The target was an HTH arsR-type domain-containing protein from Bacillales, and the sequence used here may cover just one domain of it. Its site was a mostly helical surface bordered by strands, where hydrophobic side chains lay among charged and polar ones.

Target sequence: MMGAGSIIAVSRLVSLTSNRGVAYNQYMNWDNDAIFKALNDSTRRLILDELSERNEQTLYELTVRLITKHNLSITRQAIAKHISALEDAGLVKSEKKGKYRVIIFNNEPLKNLLKGWVE

The binder began as this antibody Fv: VH: QVQLQQSGPRLVRPSQTLSLTCAISGDSVSKSGLAWSWIRQSPSRGLEWLGRTFYRDLWYDDYAVSVKSRITVNPDTSRNQFTLQLNSVTPEDTALYYCARSEDTEDFGFTSFQYWGQGTLVTVSS VL: QSALTQPASVSGSPGQSITISCTGTSSNIGYYDYVSWYQQHPDKAPKVLLYEDDKRASGVSSRFSGSKSGNTASLTISGLQAEDQADYHCSSPTRDLIWVFGGGTKLTVL

Predicted starting complex, target first:
Amino acid sequence: MMGAGSIIAVSRLVSLTSNRGVAYNQYMNWDNDAIFKALNDSTRRLILDELSERNEQTLYELTVRLITKHNLSITRQAIAKHISALEDAGLVKSEKKGKYRVIIFNNEPLKNLLKGWVE
Amino acid sequence: QVQLQQSGPRLVRPSQTLSLTCAISGDSVSKSGLAWSWIRQSPSRGLEWLGRTFYRDLWYDDYAVSVKSRITVNPDTSRNQFTLQLNSVTPEDTALYYCARSEDTEDFGFTSFQYWGQGTLVTVSS
Amino acid sequence: QSALTQPASVSGSPGQSITISCTGTSSNIGYYDYVSWYQQHPDKAPKVLLYEDDKRASGVSSRFSGSKSGNTASLTISGLQAEDQADYHCSSPTRDLIWVFGGGTKLTVL
Repeated sequence: MMGAGSIIAVSRLVSLTSNRGVAYNQYMNWDNDAIFKALNDSTRRLILDELSERNEQTLYELTVRLITKHNLSITRQAIAKHISALEDAGLVKSEKKGKYRVIIFNNEPLKNLLKGWVE
Repeated sequence: QVQLQQSGPRLVRPSQTLSLTCAISGDSVSKSGLAWSWIRQSPSRGLEWLGRTFYRDLWYDDYAVSVKSRITVNPDTSRNQFTLQLNSVTPEDTALYYCARSEDTEDFGFTSFQYWGQGTLVTVSS
Repeated sequence: QSALTQPASVSGSPGQSITISCTGTSSNIGYYDYVSWYQQHPDKAPKVLLYEDDKRASGVSSRFSGSKSGNTASLTISGLQAEDQADYHCSSPTRDLIWVFGGGTKLTVL
């Protein structure tokens, strides 16, 4: 699937310990190393691609699409672990929508990460 | 109305496979939005969820980490039942085993074990 | 080593109220809104009392109520009766799609 727009590299630390020494930014609370670690997995990148195409999916919907549309041989529990890793890095969030929980791509950490490089 | 009736051996030797069956009446094992679990209870561990099987366009299985390498939960749609197979048992697998029905938390909102089988005390001993 | 922590025992007198706590983590009780509570009398299968943190199962007395704050869920039984003497278990799903239970609480009605 799409690797276009993948994060190339991040040398910026969003905290005051940043290599660039930049001032506080409210979007810089996320750990840049954690973001790169979360993105360093092809399945997790595919999950973000899928959520970019169709946001607000349940774990069930995402699992079916990864297995059938993307031909992955993967269990629900493996996908749940990937979602947890992405959520811990701030790249996805989980919200209750009625009686279901939906998974939402949060691109704000990426926008902030790339601010000085792609704009 | 919904009833879960368990059957299977009560004594299993170490290193062998523990096999239990849960027959369902008043529901279908393939009904979308329901999940079919095995739970065991012992004095030292309390209640312990082992795994589940359920159908939603595809069949899915979820297993507890502690038994993941040894467990299989199989649906049988023709007999409207599901089974537990636990390989390579040790005396620490001695417990009261229950089957139970729940709803899928991810798609349908509820997650509780509303219906339970009667329980089967399985002893693992030489 | 239960994943959810409950007191081993609680006691109360008829007519009083008691509360049983169930403490987990941000990966189970703090992540989902699906705490369930079960009553178990000797030699019987557990019976669901509450689900979704605070909703009563069909046929369950309004004397049973539930609440949750952060990583701790609570079961409150008001107007204690002799038949409430039983074991009480909490459960929650986790982010990893497994179910975990508390160690159980023995309620004694004195």

HC and LC mark residues of the antibody's heavy and light chains, numbered sequentially along each chain shown rather than by an antibody scheme. All structures and binding outcomes here are computed predictions, not measurements.

In the starting model, the CDR-H2 loop gathered around target Y60 and R76, while HC D62 in the framework formed a salt bridge with that arginine. From CDR-L3, LC L97 nestled among target L59, R76, Q77 and A80, and LC R95 paired with target E87 and D88.

The first variant, HC F108→W in CDR-H3, was predicted to strengthen binding. The phenylalanine had only grazed target K99 and Y100, whereas tryptophan settled against target L59 and R101. Its broader ring system probably reached surfaces that suited it, since an indole can lie against both a leucine and the long side chain of an arginine. This variant became the running best.

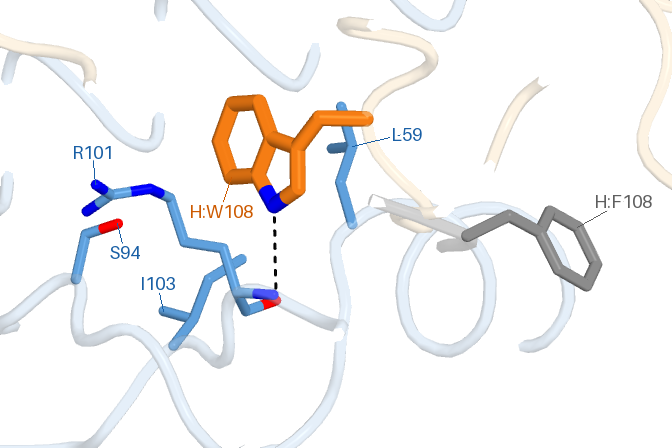
HC F108→W near target L59, S94, R101 and I103, with the old binder laid onto the new pose, the old side chain in gray, the new one in orange and target residues in blue. Each close-up shows one of several predicted models, with close polar atoms joined by dashes; the discussion ignores those that don't recur across predictions.

HC R56→G, in CDR-H2, was predicted to weaken binding sharply and was dropped. The arginine had rested against target Y60, and with glycine there the complex could not be modeled reliably. Glycine offers no side chain to cover a tyrosine ring and also loosens the backbone, so either effect could have contributed.

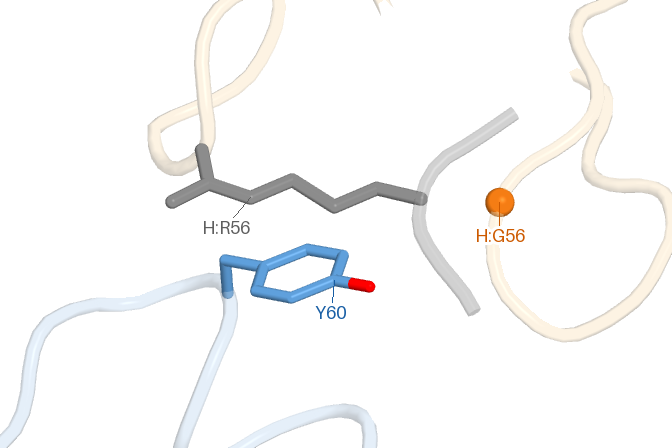
HC R56→G beside target Y60.

Predicted binding also fell far below the running best with HC R56→M. No dependable binding arrangement emerged to show what became of the contact with target Y60. Methionine is long and flexible but lacks arginine's flat, positively charged tip, which suggested that length alone was not enough here.

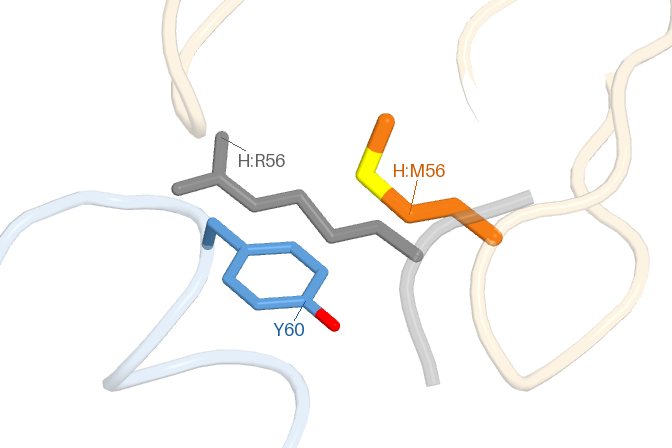
HC R56→M beside target Y60.

Further along CDR-H2, HC Y60→N was predicted to weaken binding. The antibody's tyrosine had leaned on both target T63 and R76, while asparagine kept only the arginine contact. A short polar amide apparently could not span the surface that an aromatic ring had covered, and the tyrosine stayed.

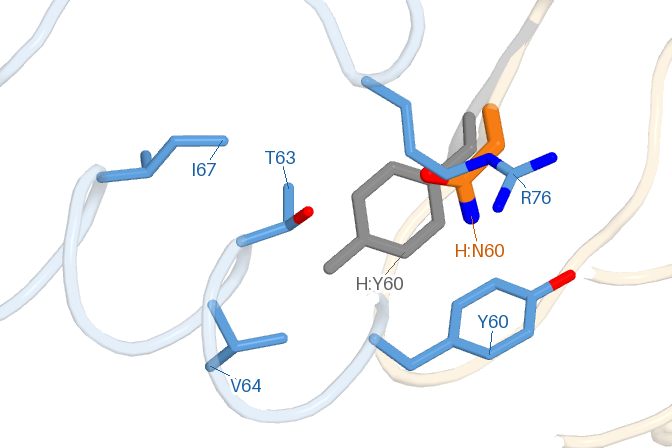
HC Y60→N among target Y60, T63, V64, I67 and R76.

The CDR-H3 swap HC D107→H gave weaker predicted binding and was set aside. Aspartate had brushed target T58, Y60, R76 and Y100, and histidine retained light contact with just target T58 and R76. Elsewhere, the backbone hydrogen bond from LC L97 to target Q77 disappeared. Removing a negative charge near an arginine may have cost some attraction, though such faint contacts left the cause uncertain.

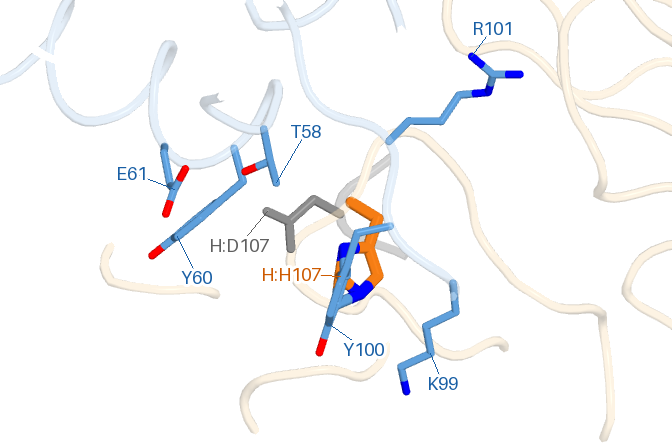
HC D107→H with target T58, Y60, E61, K99, Y100 and R101.

Next door, HC E106→Y left predicted binding essentially unchanged. Glutamate and tyrosine each lay against target Y100, so the aromatic ring found no additional partner. The contact seemed to accommodate two quite different side chains, and the running best kept its glutamate.

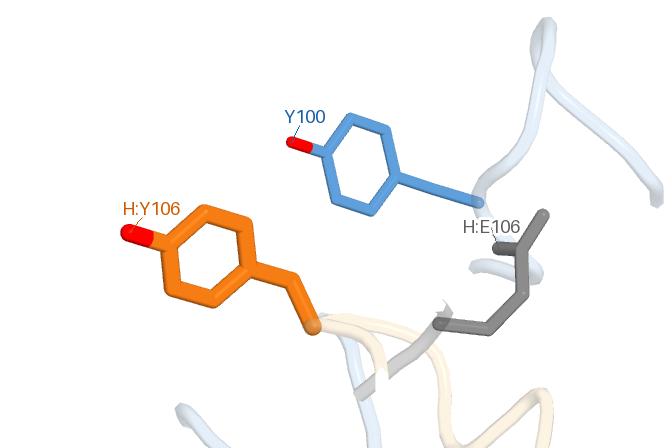
HC E106→Y beside target Y100, with the old binder laid onto the new pose.

HC R56→F was predicted to weaken binding, though less severely than glycine or methionine had. Like arginine, phenylalanine sat against target Y60. Taken together, the three swaps suggested that a flat group helped hold this contact, and that arginine added something more, perhaps the attraction of a positive charge to an aromatic ring. Arginine remained in place.

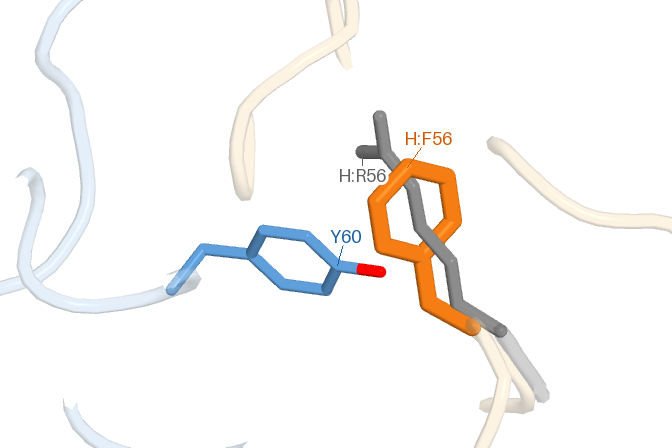
HC R56→F beside target Y60, with the old binder superimposed on the new pose.

With HC L58→F, also in CDR-H2, the prediction was for weaker binding than the running best. Leucine had skimmed target I67 and T68, while phenylalanine pressed more fully against target V64 and T68. The closer packing did not explain the loss. A rigid ring may have fitted this helical surface awkwardly, and the swap was not kept.

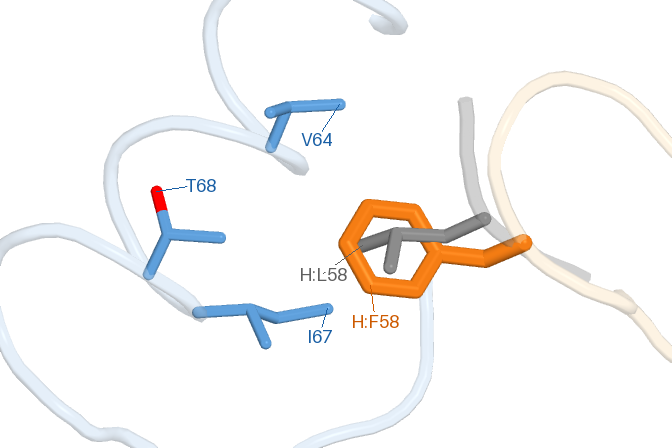
HC L58→F near target V64, I67 and T68.

In CDR-L3, LC L97→K was predicted to weaken binding greatly. Leucine had been tucked among target L59, R76, Q77 and A80, with its backbone hydrogen-bonded to the glutamine. The lysine variant could not be placed on the target with confidence and was discarded. A likely reason was that it brought a positive charge into a partly hydrophobic niche already bordered by an arginine.

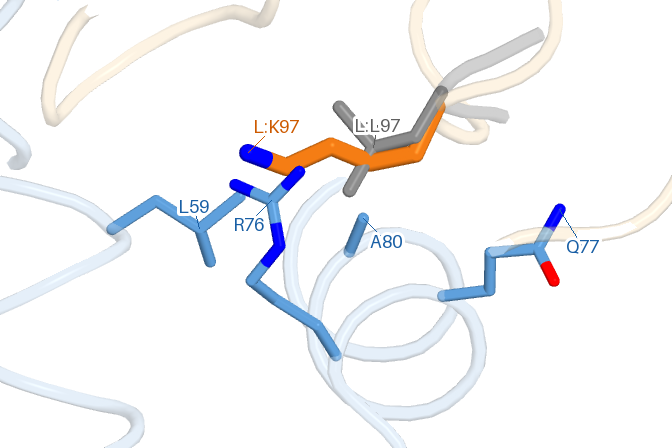
LC L97→K among target L59, R76, Q77 and A80.

HC D57→N, in CDR-H2, caused a steep drop in predicted binding. Aspartate had made a hydrogen bond to target Y60, and asparagine left the modeled complex uncertain. The two side chains are nearly the same size, which pointed to chemistry as the cause: a charged carboxylate generally accepts a hydrogen bond from a tyrosine hydroxyl more strongly than a neutral amide does. The aspartate was retained.

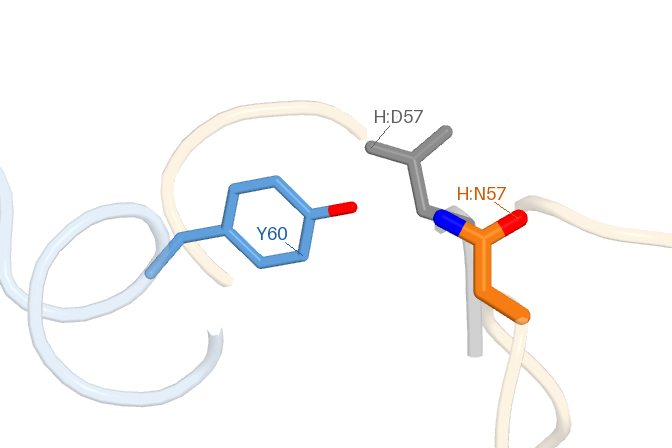
HC D57→N beside target Y60.

The variant carrying LC R95→Q in CDR-L3 was predicted to bind far more weakly than the running best. Arginine had formed salt bridges with target E87 and D88, while lying against target S84 and hydrogen-bonding to its backbone. Glutamine yielded no trustworthy structure. Being shorter and uncharged, it presumably could not replace arginine's hold on that acidic patch.

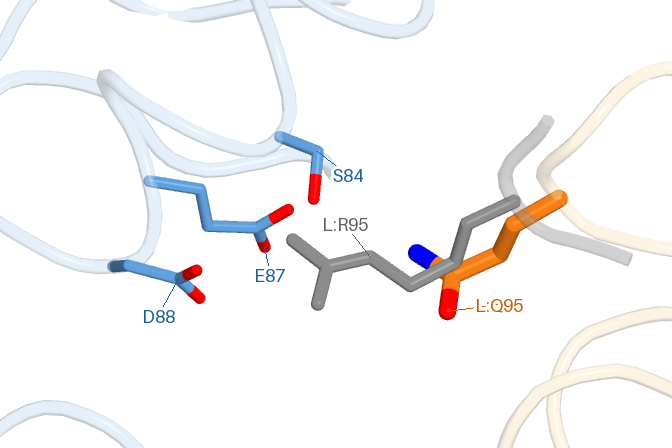
LC R95→Q near target S84, E87 and D88.

One variant combined HC L58→M, HC Y60→F, HC W108→F and LC W99→D, and together they were predicted to strengthen binding. HC M58 made firm contact with target I67, which leucine had only skimmed. HC F60 kept the tyrosine's contacts with target T63 and R76 and added target Y60. HC F108, a return to the starting residue, still met target L59 but gave up target R101. Neither LC W99 nor LC D99, in CDR-L3, touched the target consistently.

Elsewhere, HC D62 gained packing against target R76, and the backbone hydrogen bond to target Q77 passed from LC L97 to LC D96. A flexible methionine and a ring without a hydroxyl may have fitted the helical surface better, but no single swap could be credited. All four were carried into the new running best.

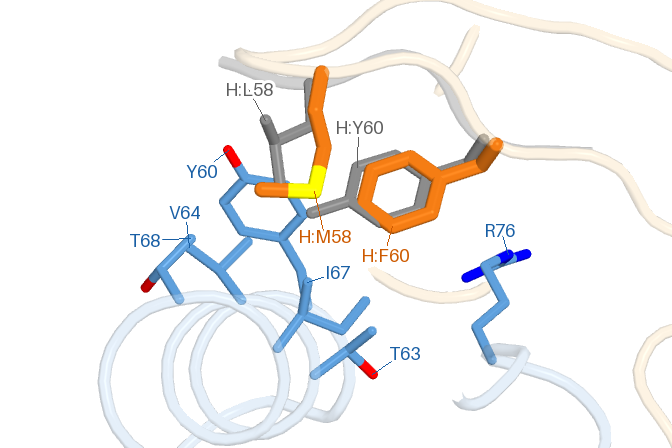
HC Y60→F and HC L58→M with target Y60, T63, V64, I67, T68 and R76.

On that background, HC F108→M made no appreciable difference to predicted binding. Phenylalanine had rested on target L59, whereas methionine found no lasting partner. That packing therefore seemed to contribute little in this setting, and the running best stayed as it was.

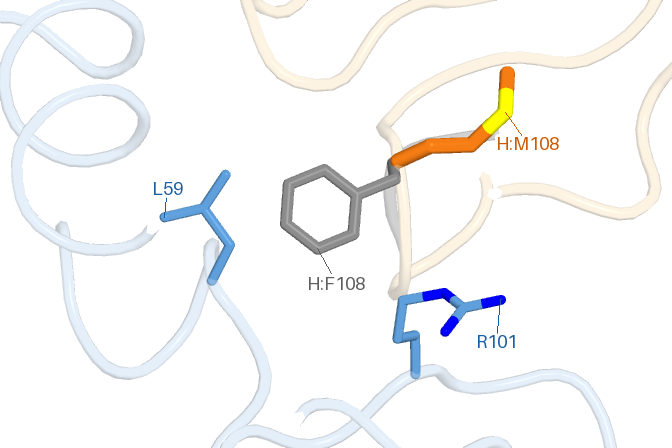
HC F108→M near target L59 and R101.

LC L97→F was predicted to weaken binding. The ring touched the same target residues as leucine had, namely L59, R76, Q77 and A80. HC F108 even gained packing against target T63 and a backbone hydrogen bond to target R76, so the contacts alone did not account for the result. Considered alongside the lysine swap, it suggested that this niche favored a hydrophobic side chain of leucine's size and shape. Leucine was kept.

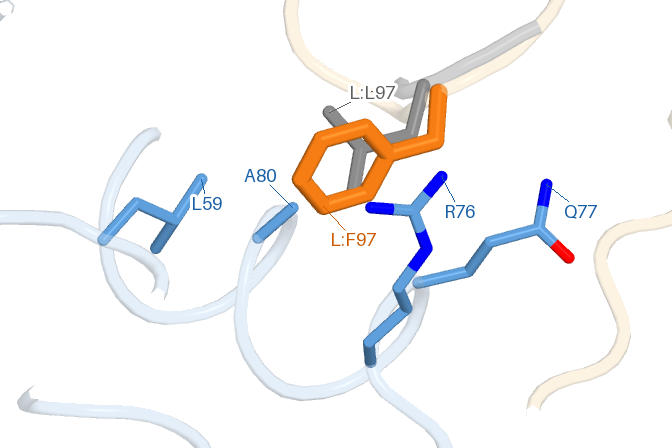
LC L97→F among target L59, R76, Q77 and A80.

At the neighboring CDR-L3 position, LC I98→E was predicted to strengthen binding. Both isoleucine and glutamate made only glancing contact with target Q77, and the visible changes lay elsewhere. LC D96 gained packing and a salt bridge with target K81, while HC M58 lost its packing against target I67. The glutamate may have acted indirectly, favoring a loop position that brought the nearby aspartate up to the lysine. This variant became the running best.

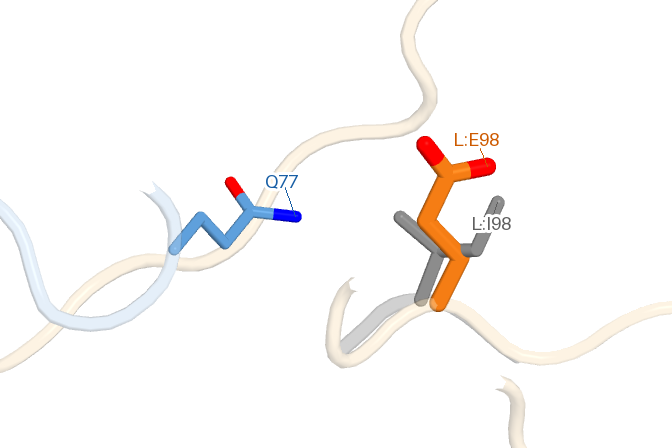
LC I98→E beside target Q77.

That design was the best overall and was predicted to bind far more strongly than the starting antibody. It carried HC L58→M, HC Y60→F, LC I98→E and LC W99→D, with HC F108 back at its original identity. In its confidently modeled interface, HC M58 lay against target V64, HC D107 met target R101, and HC F108 made a backbone hydrogen bond to target R76.

Final sequence: VH: QVQLQQSGPRLVRPSQTLSLTCAISGDSVSKSGLAWSWIRQSPSRGLEWLGRTFYRDMWFDDYAVSVKSRITVNPDTSRNQFTLQLNSVTPEDTALYYCARSEDTEDFGFTSFQYWGQGTLVTVSS VL: QSALTQPASVSGSPGQSITISCTGTSSNIGYYDYVSWYQQHPDKAPKVLLYEDDKRASGVSSRFSGSKSGNTASLTISGLQAEDQADYHCSSPTRDLEDVFGGGTKLTVL

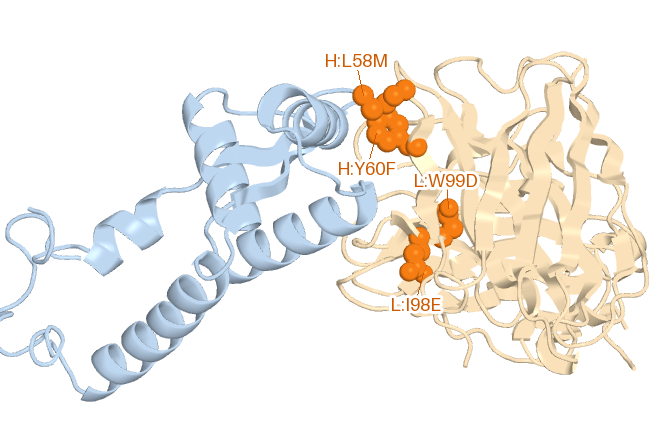
The whole final complex, with the target in pale blue, the binder in pale orange and the side chains that differ from the start as orange spheres.

For this target, the predictions favored an interface carried by CDR-H2 and CDR-L3. On the heavy chain, that meant arginine at HC 56 against target Y60, aspartate at HC 57 to hydrogen-bond with the same tyrosine, and an aromatic ring at HC 60 spanning target T63 and R76. On the light chain, it meant arginine at LC 95 for target E87 and D88, and leucine at LC 97 for the niche around target L59 and A80. Glutamate at LC 98 was also favored, possibly because it helped LC D96 reach target K81. Methionine at HC 58, phenylalanine at HC 60 and aspartate at LC 99 were supported only as part of a group.

CDR-H3 appeared more forgiving at HC 106 and HC 108, although aspartate was preferred to histidine at HC 107. The predictions argued against phenylalanine at HC 56, HC 58 or LC 97, and against a small amide at HC 60. They argued most strongly against glycine or methionine at HC 56, neutral amides in place of HC D57 or LC R95, and a lysine in the niche filled by LC L97.